A glutamine at the end of a helix sits in the middle of this binding site, with small and hydrophobic residues on one side and a charged loop on the other. It belongs to the target, an antibiotic biosynthesis monooxygenase from Sphingomonadales.

Target sequence: MLIVAGRIETARELVDELFTELRAGIEDSLREDGCRFYSFGMEDRDLGHILTLQIWRDEAALAAHLARPELGAIVGKWQDRFVVHTRLYDAANERMVGEWRDPAHERLIRESRP

The starting antibody Fv: VH: QVQLKQSDAELVKPGASVKISCKASGYTDTFSGTHWVKQKPEQGLDWIGYIIPFFDFAKYNEKFKDKVTLTADKSSSTASMHLNSLTSEDSAVYFCKRNYGWRLYWGQGTTLTVSS VL: DILMTQSHKFMSTSVGDRVSITCKASQDLKGIDAWYQQKPGRSPKVLIYSFPSFLTGVPDRFTGSGSGTDFTLTISNVQSEDLTDYFCQQRDDDLLTFGVGTKLELK

All structures and outcomes here are computed, and none has been measured in an experiment. Binder residues carry H: or L: for the heavy or light chain, target residues have no prefix, and numbering is sequential along each chain.

At the start, H:His35 hydrogen-bonds to that glutamine, Gln79. CDR-H2 covers the stretch from Leu66 to Gly76, H:Trp102 lies against Glu9, Arg81, Phe82 and Val83, and L:Arg91 forms a salt bridge with Asp80.

## Variant 1: L:D92E

Under L:D92E, the interface is predicted to become neither stronger nor weaker. Neither aspartate nor the longer glutamate makes steady contact with the target from this CDR-L3 position, and the charge is the same. The starting design remains the running best.

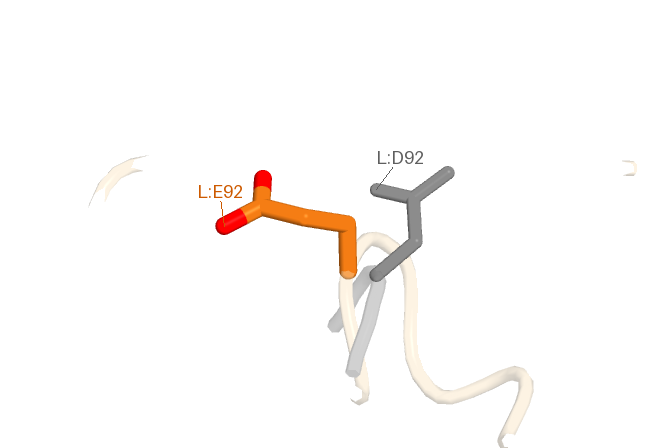
L:D92E, with the old side chain gray and the new one orange; target residues, blue in close-ups, are too distant to appear here. The close-ups each come from a single predicted structure, whose polar contacts are dashed; the description keeps to bonds found in a majority of the models.

## Variant 2: H:F55K

The call for H:F55K is that predicted binding is down. The CDR-H2 phenylalanine rests on Leu71, Gly72 and Val75, whereas lysine leaves them for Leu66. A flexible, charged side chain is probably poor cover for this nonpolar patch, and the substitution is dropped.

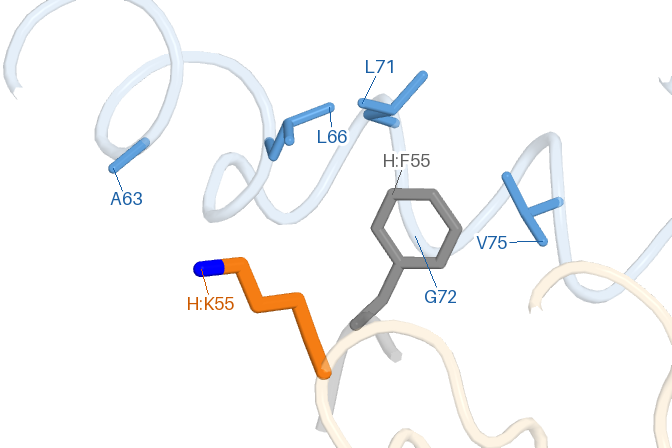
H:F55K beside target residues Ala63, Leu66, Leu71, Gly72 and Val75.

## Variant 3: H:F57Y

For this binder, H:F57Y is modelled as binding-neutral. Either ring at this CDR-H2 position lies over Gly72 and Ala73, and the added hydroxyl finds no hydrogen-bond partner on the target. The running best is unchanged.

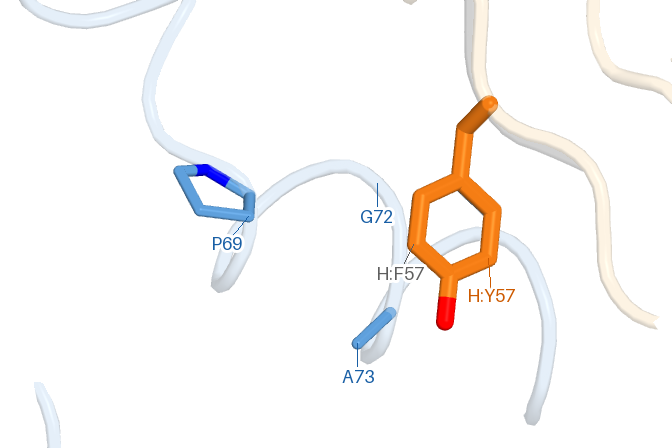
H:F57Y with target residues Pro69, Gly72 and Ala73.

## Variant 4: H:F54L

Variant H:F54L shows a gain in computed affinity. Phenylalanine at this CDR-H2 position leans on Leu66, while leucine only grazes it and the neighbouring H:Phe55 takes up the contact. The smaller side chain may give that ring room to settle across the hydrophobic patch. This variant becomes the running best.

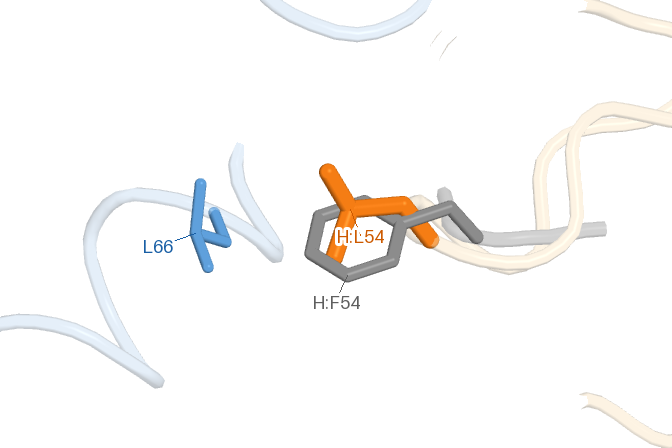
H:F54L next to target residue Leu66.

## Variant 5: H:F31N+H:F57I

With H:F31N+H:F57I, the modelled complex seems far more loosely bound. In CDR-H1, H:Phe31 touches Val84, while asparagine extends to Phe82 and Val83 and hydrogen-bonds to the backbone of Phe82 and Val84. Isoleucine at H:57 leaves Gly72 and Ala73 for Val75.

The pose also shifts, parting H:Phe55 from Leu66 and Leu71, and H:Tyr50 from Gly76. The new hydrogen bonds apparently cannot repay the lost packing, although neither substitution can be blamed alone. Both are dropped.

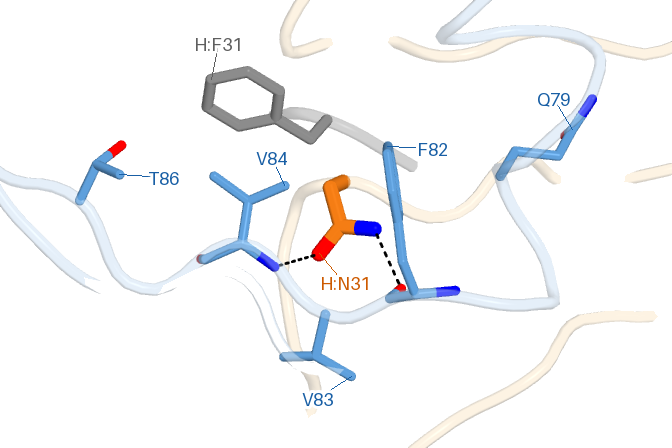
H:F31N among target residues Gln79, Phe82, Val83, Val84 and Thr86.

## Variant 6: H:H35N

After H:H35N, predicted affinity improves. Asparagine keeps the hydrogen bond that this CDR-H1 histidine makes to Gln79, but without pressing against the residue. L:Arg91 now lies against Gln79 and is clear of the like-charged Arg81, while L:Lys30 gains a salt bridge to Glu17. A compact polar side chain plausibly supplies the bond while leaving its neighbours more room. The substitution joins H:F54L in the running best.

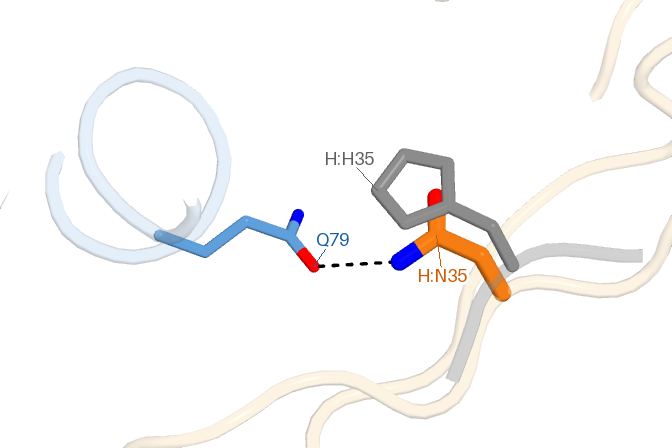
H:H35N with target residue Gln79.

## Variant 7: H:F57Y

Under H:F57Y, now on the updated running best, the interface is expected to be no stronger and no weaker. Tyrosine keeps Gly72 and Ala73 and also reaches Pro69, but that extra contact appears to add little. Phenylalanine stays.

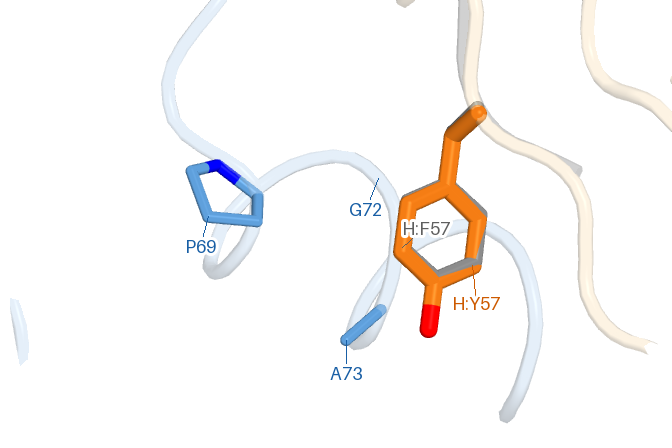
H:F57Y alongside Pro69, Gly72 and Ala73 of the target.

## Variant 8: H:G33A+H:N99K

For H:G33A+H:N99K, the prediction is that binding is up. Alanine in CDR-H1, like the glycine it replaces, only brushes Gln79. In CDR-H3, H:Asn99 hydrogen-bonds to the backbone of Gln79, and lysine reaches the backbone of Phe82 as well. L:Arg91 also gains a hydrogen bond to Gln79.

A long side chain ending in an ammonium group suits exposed backbone carbonyls, but no variant separates its effect from that of the alanine. Both substitutions enter the running best.

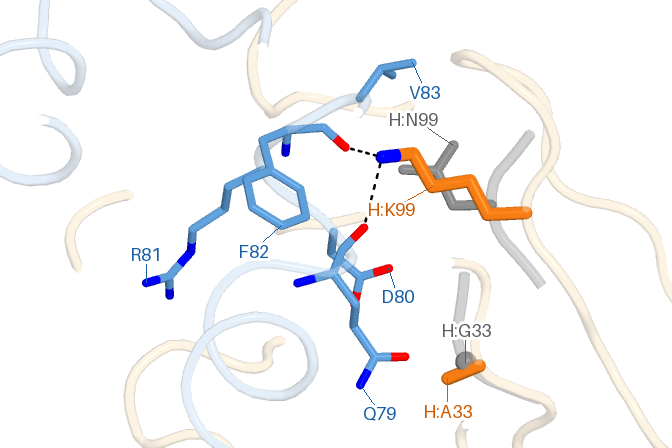
H:N99K and H:G33A with target residues Gln79 through Val83.

## Variant 9: H:F31Y+L:D92E

The pair H:F31Y+L:D92E is computed to be binding-neutral. Tyrosine preserves the ring's contact with Val84 and adds a hydrogen bond to Thr86. By now L:Asp92 has a salt bridge to Arg81, which glutamate retains. The new hydrogen bond may merely replace one to water. Neither substitution is kept.

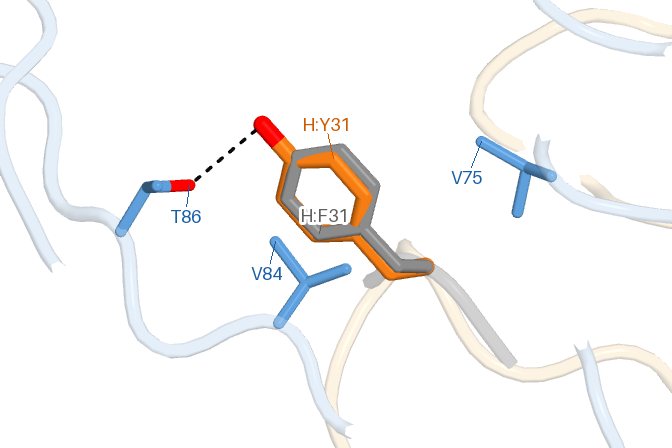
H:F31Y near target residues Val75, Val84 and Thr86.

## Variant 10: H:F55Y+L:F51W

Variant H:F55Y+L:F51W brings no real change in predicted affinity. Tyrosine covers Leu66, Leu71, Gly72 and Val75 just as phenylalanine does. In CDR-L2, tryptophan keeps Leu14 and Arg81 and spreads onto Ala11 and Glu13. The existing rings seem to provide the useful packing already, so the running best stands.

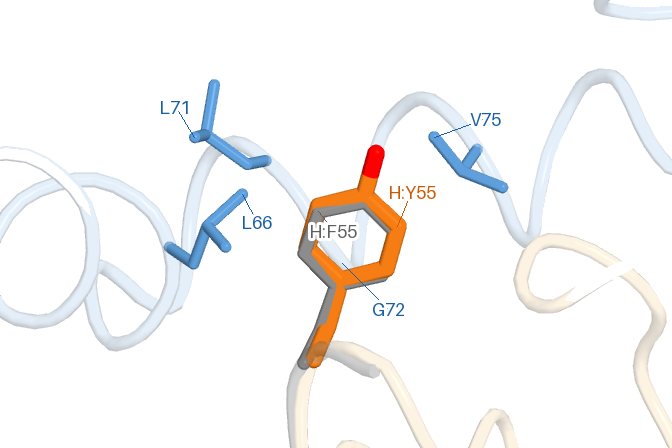
H:F55Y with target residues Leu66, Leu71, Gly72 and Val75.

## Variant 11: H:L104N

With H:L104N, the modelled complex seems about as tightly bound. This CDR-H3 position only skims Asp80 as either leucine or asparagine, which may be why its polarity matters little. Leucine is retained.

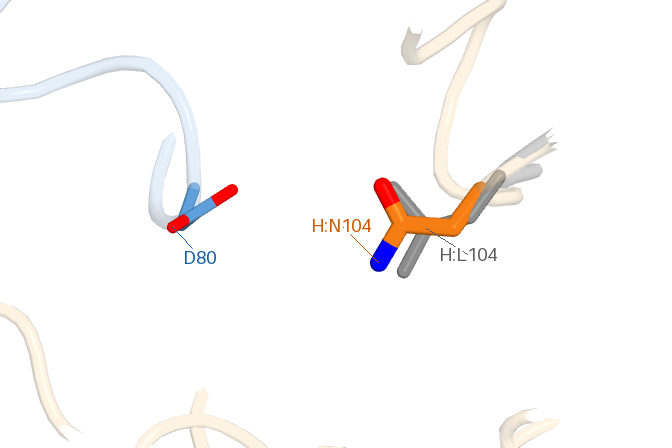
H:L104N beside target residue Asp80.

## Variant 12: H:Y50W+L:F51I

After H:Y50W+L:F51I, computed affinity worsens. Tryptophan in CDR-H2 keeps the tyrosine's contact with Gly76 and adds Gln79, while isoleucine holds Leu14 but lets go of Arg81. The hydrogen bond from L:Arg91 to Gln79 and the salt bridge from L:Asp92 to Arg81 both disappear. Crowding at Gln79, reduced cover of Arg81, or both could be responsible. The pair is dropped.

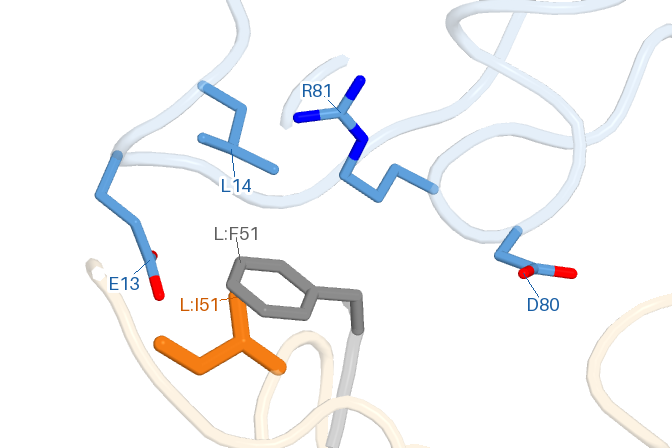
L:F51I among target residues Glu13, Leu14, Asp80 and Arg81.

## Variant 13: H:I52Y

Under H:I52Y, the interface is predicted to weaken. The CDR-H2 isoleucine sits against Val75. Tyrosine touches Gly76 too, but L:Arg91 loses its hydrogen bond to Gln79. The ring may be too bulky to lie this close to the helix without disturbing the fit nearby, and isoleucine stays.

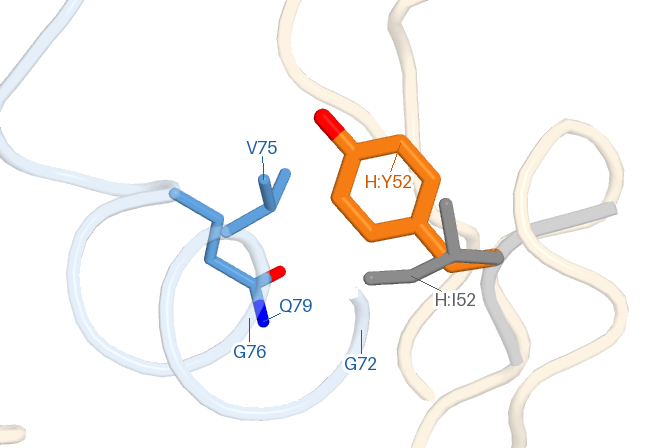
H:I52Y with target residues Gly72, Val75, Gly76 and Gln79.

## Variant 14: H:I52P

The call for H:I52P is that modelled binding is down. Proline scarcely reaches Val75, and the bond between L:Arg91 and Gln79 is again lost. Its short, rigid ring probably underfills the space that isoleucine occupies and may strain the loop. The running best is unchanged.

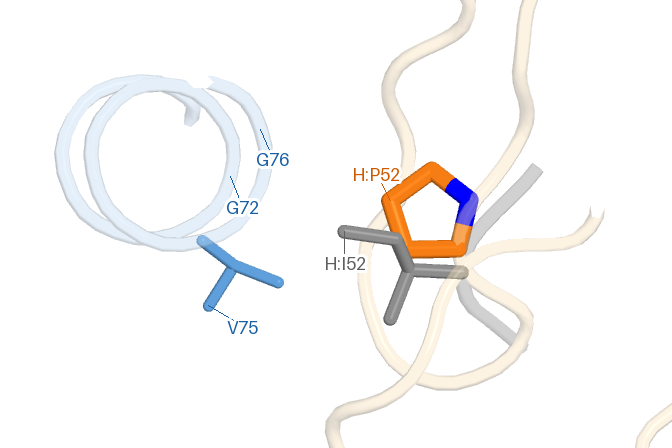
H:I52P facing target residues Gly72, Val75 and Gly76.

## Variant 15: H:N35R

For this binder, H:N35R is expected to hinder binding. Arginine trades the asparagine's hydrogen bond to Gln79 for a salt bridge with Asp80. Meanwhile L:Arg91 comes close to the like-charged Arg81, and L:Lys30 loses its salt bridge to Glu17. As with histidine, a larger residue seems to fit less well here, even when it finds an opposite charge. Asparagine stays.

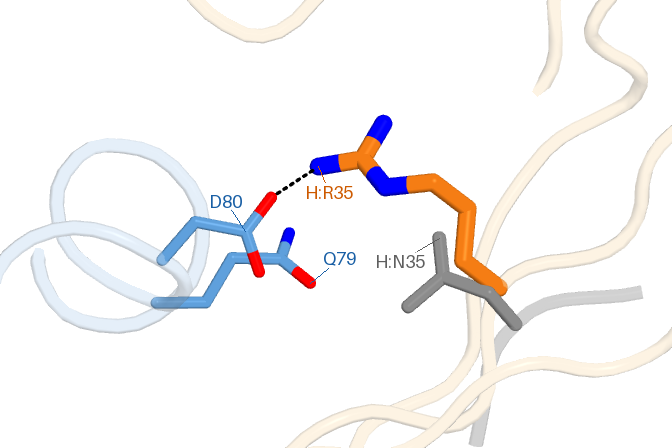
H:N35R with target residues Gln79 and Asp80.

## Variant 16: L:Y49K

Variant L:Y49K gives essentially no change in computed affinity. The framework tyrosine rests against Asp80 and hydrogen-bonds to its backbone. Lysine keeps only the bond, which suggests that the ring's contact is dispensable. The substitution is not carried forward.

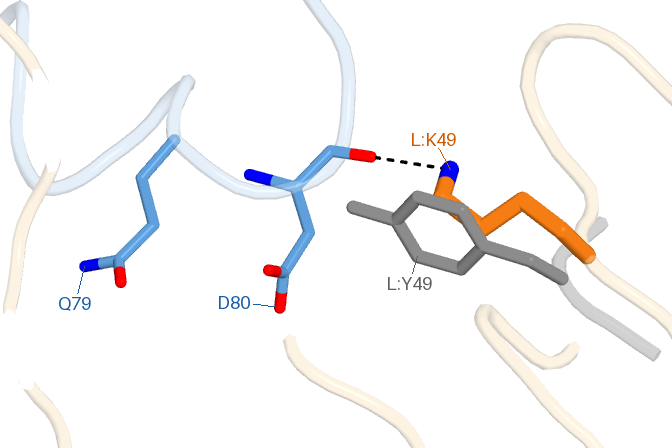
L:Y49K near target residues Gln79 and Asp80.

## Variant 17: H:I52L

With H:I52L, the predicted complex seems just as tightly bound. Leucine maintains the contact with Val75 and adds Gly72. Unlike tyrosine or proline, it matches isoleucine in size and character, which probably explains the tolerance. The running best keeps isoleucine.

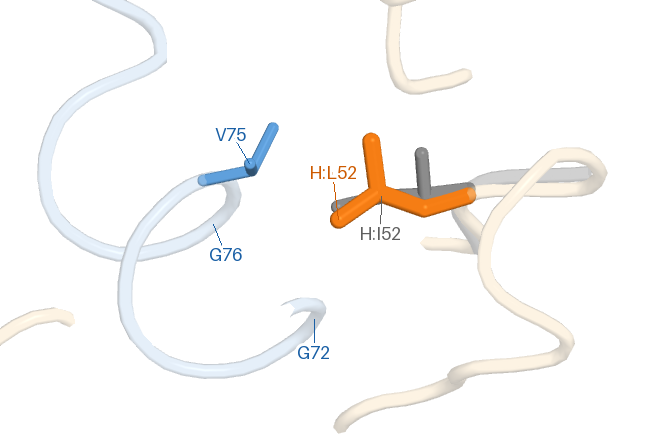
H:I52L beside target residues Gly72, Val75 and Gly76.

## Variant 18: H:Y50R+H:I52V

After H:Y50R+H:I52V, predicted affinity worsens sharply. Arginine stays on Gly76 and adds a hydrogen bond to its backbone, and valine still meets Val75. Elsewhere, however, H:Asn35 loses its hydrogen bond to Gln79, as does H:Trp102 to Glu9. Those losses may outweigh the local gain, though they cannot be assigned to either substitution alone. Both are dropped.

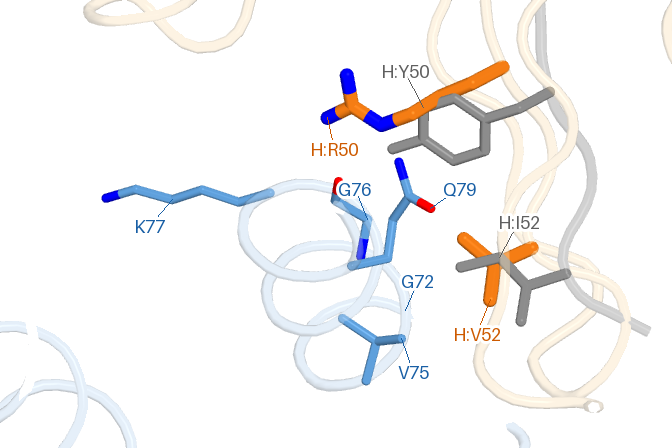
H:Y50R+H:I52V with target residues Gly72, Val75, Gly76, Lys77 and Gln79.

## The resulting design

The overall best is variant 8, which carries H:G33A+H:H35N+H:F54L+H:N99K. It is predicted to bind far better than the starting design, and its interface is modelled with confidence.

Final sequence: VH: QVQLKQSDAELVKPGASVKISCKASGYTDTFSATNWVKQKPEQGLDWIGYIIPLFDFAKYNEKFKDKVTLTADKSSSTASMHLNSLTSEDSAVYFCKRKYGWRLYWGQGTTLTVSS VL: DILMTQSHKFMSTSVGDRVSITCKASQDLKGIDAWYQQKPGRSPKVLIYSFPSFLTGVPDRFTGSGSGTDFTLTISNVQSEDLTDYFCQQRDDDLLTFGVGTKLELK

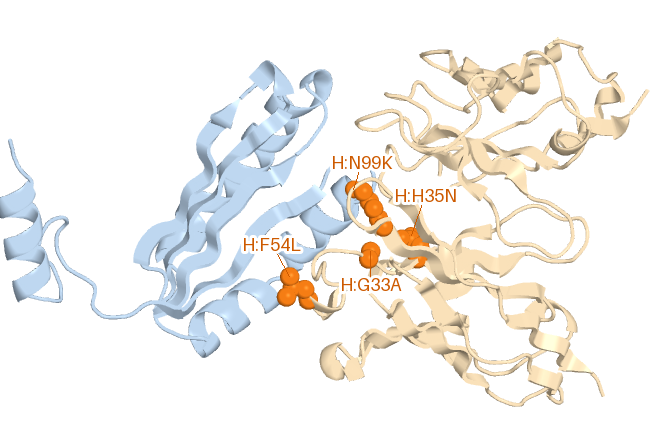
The whole final complex, with the target pale blue, the binder pale orange and the side chains that differ from the start as orange spheres.

## What this target wants from a binder

Around Gln79 and the loop after it, the predictions favor well-placed hydrogen bonds. A compact asparagine at H:35 meets the glutamine, and lysine at H:99, tested only together with alanine at H:33, reaches the target's backbone. L:Arg91 links Gln79 and Asp80, and loss of its bond to Gln79 recurs among variants predicted to be weaker. H:Trp102, never varied, flanks Arg81 together with L:Phe51 and L:Asp92.

From Leu66 to Gly76, the predictions favor nonpolar cover of matching size: aromatic rings at H:55 and H:57, the smaller leucine at H:54, and isoleucine or leucine at H:52. Tyrosine is the safest choice at H:50, although its replacements come only in pairs.

They disfavor lysine at H:55, tyrosine or proline at H:52, and arginine at H:35. Extra contacts at the rim bring little, and a new hydrogen bond or salt bridge is a poor trade when it comes with lost packing on the helix or broken bonds to Gln79.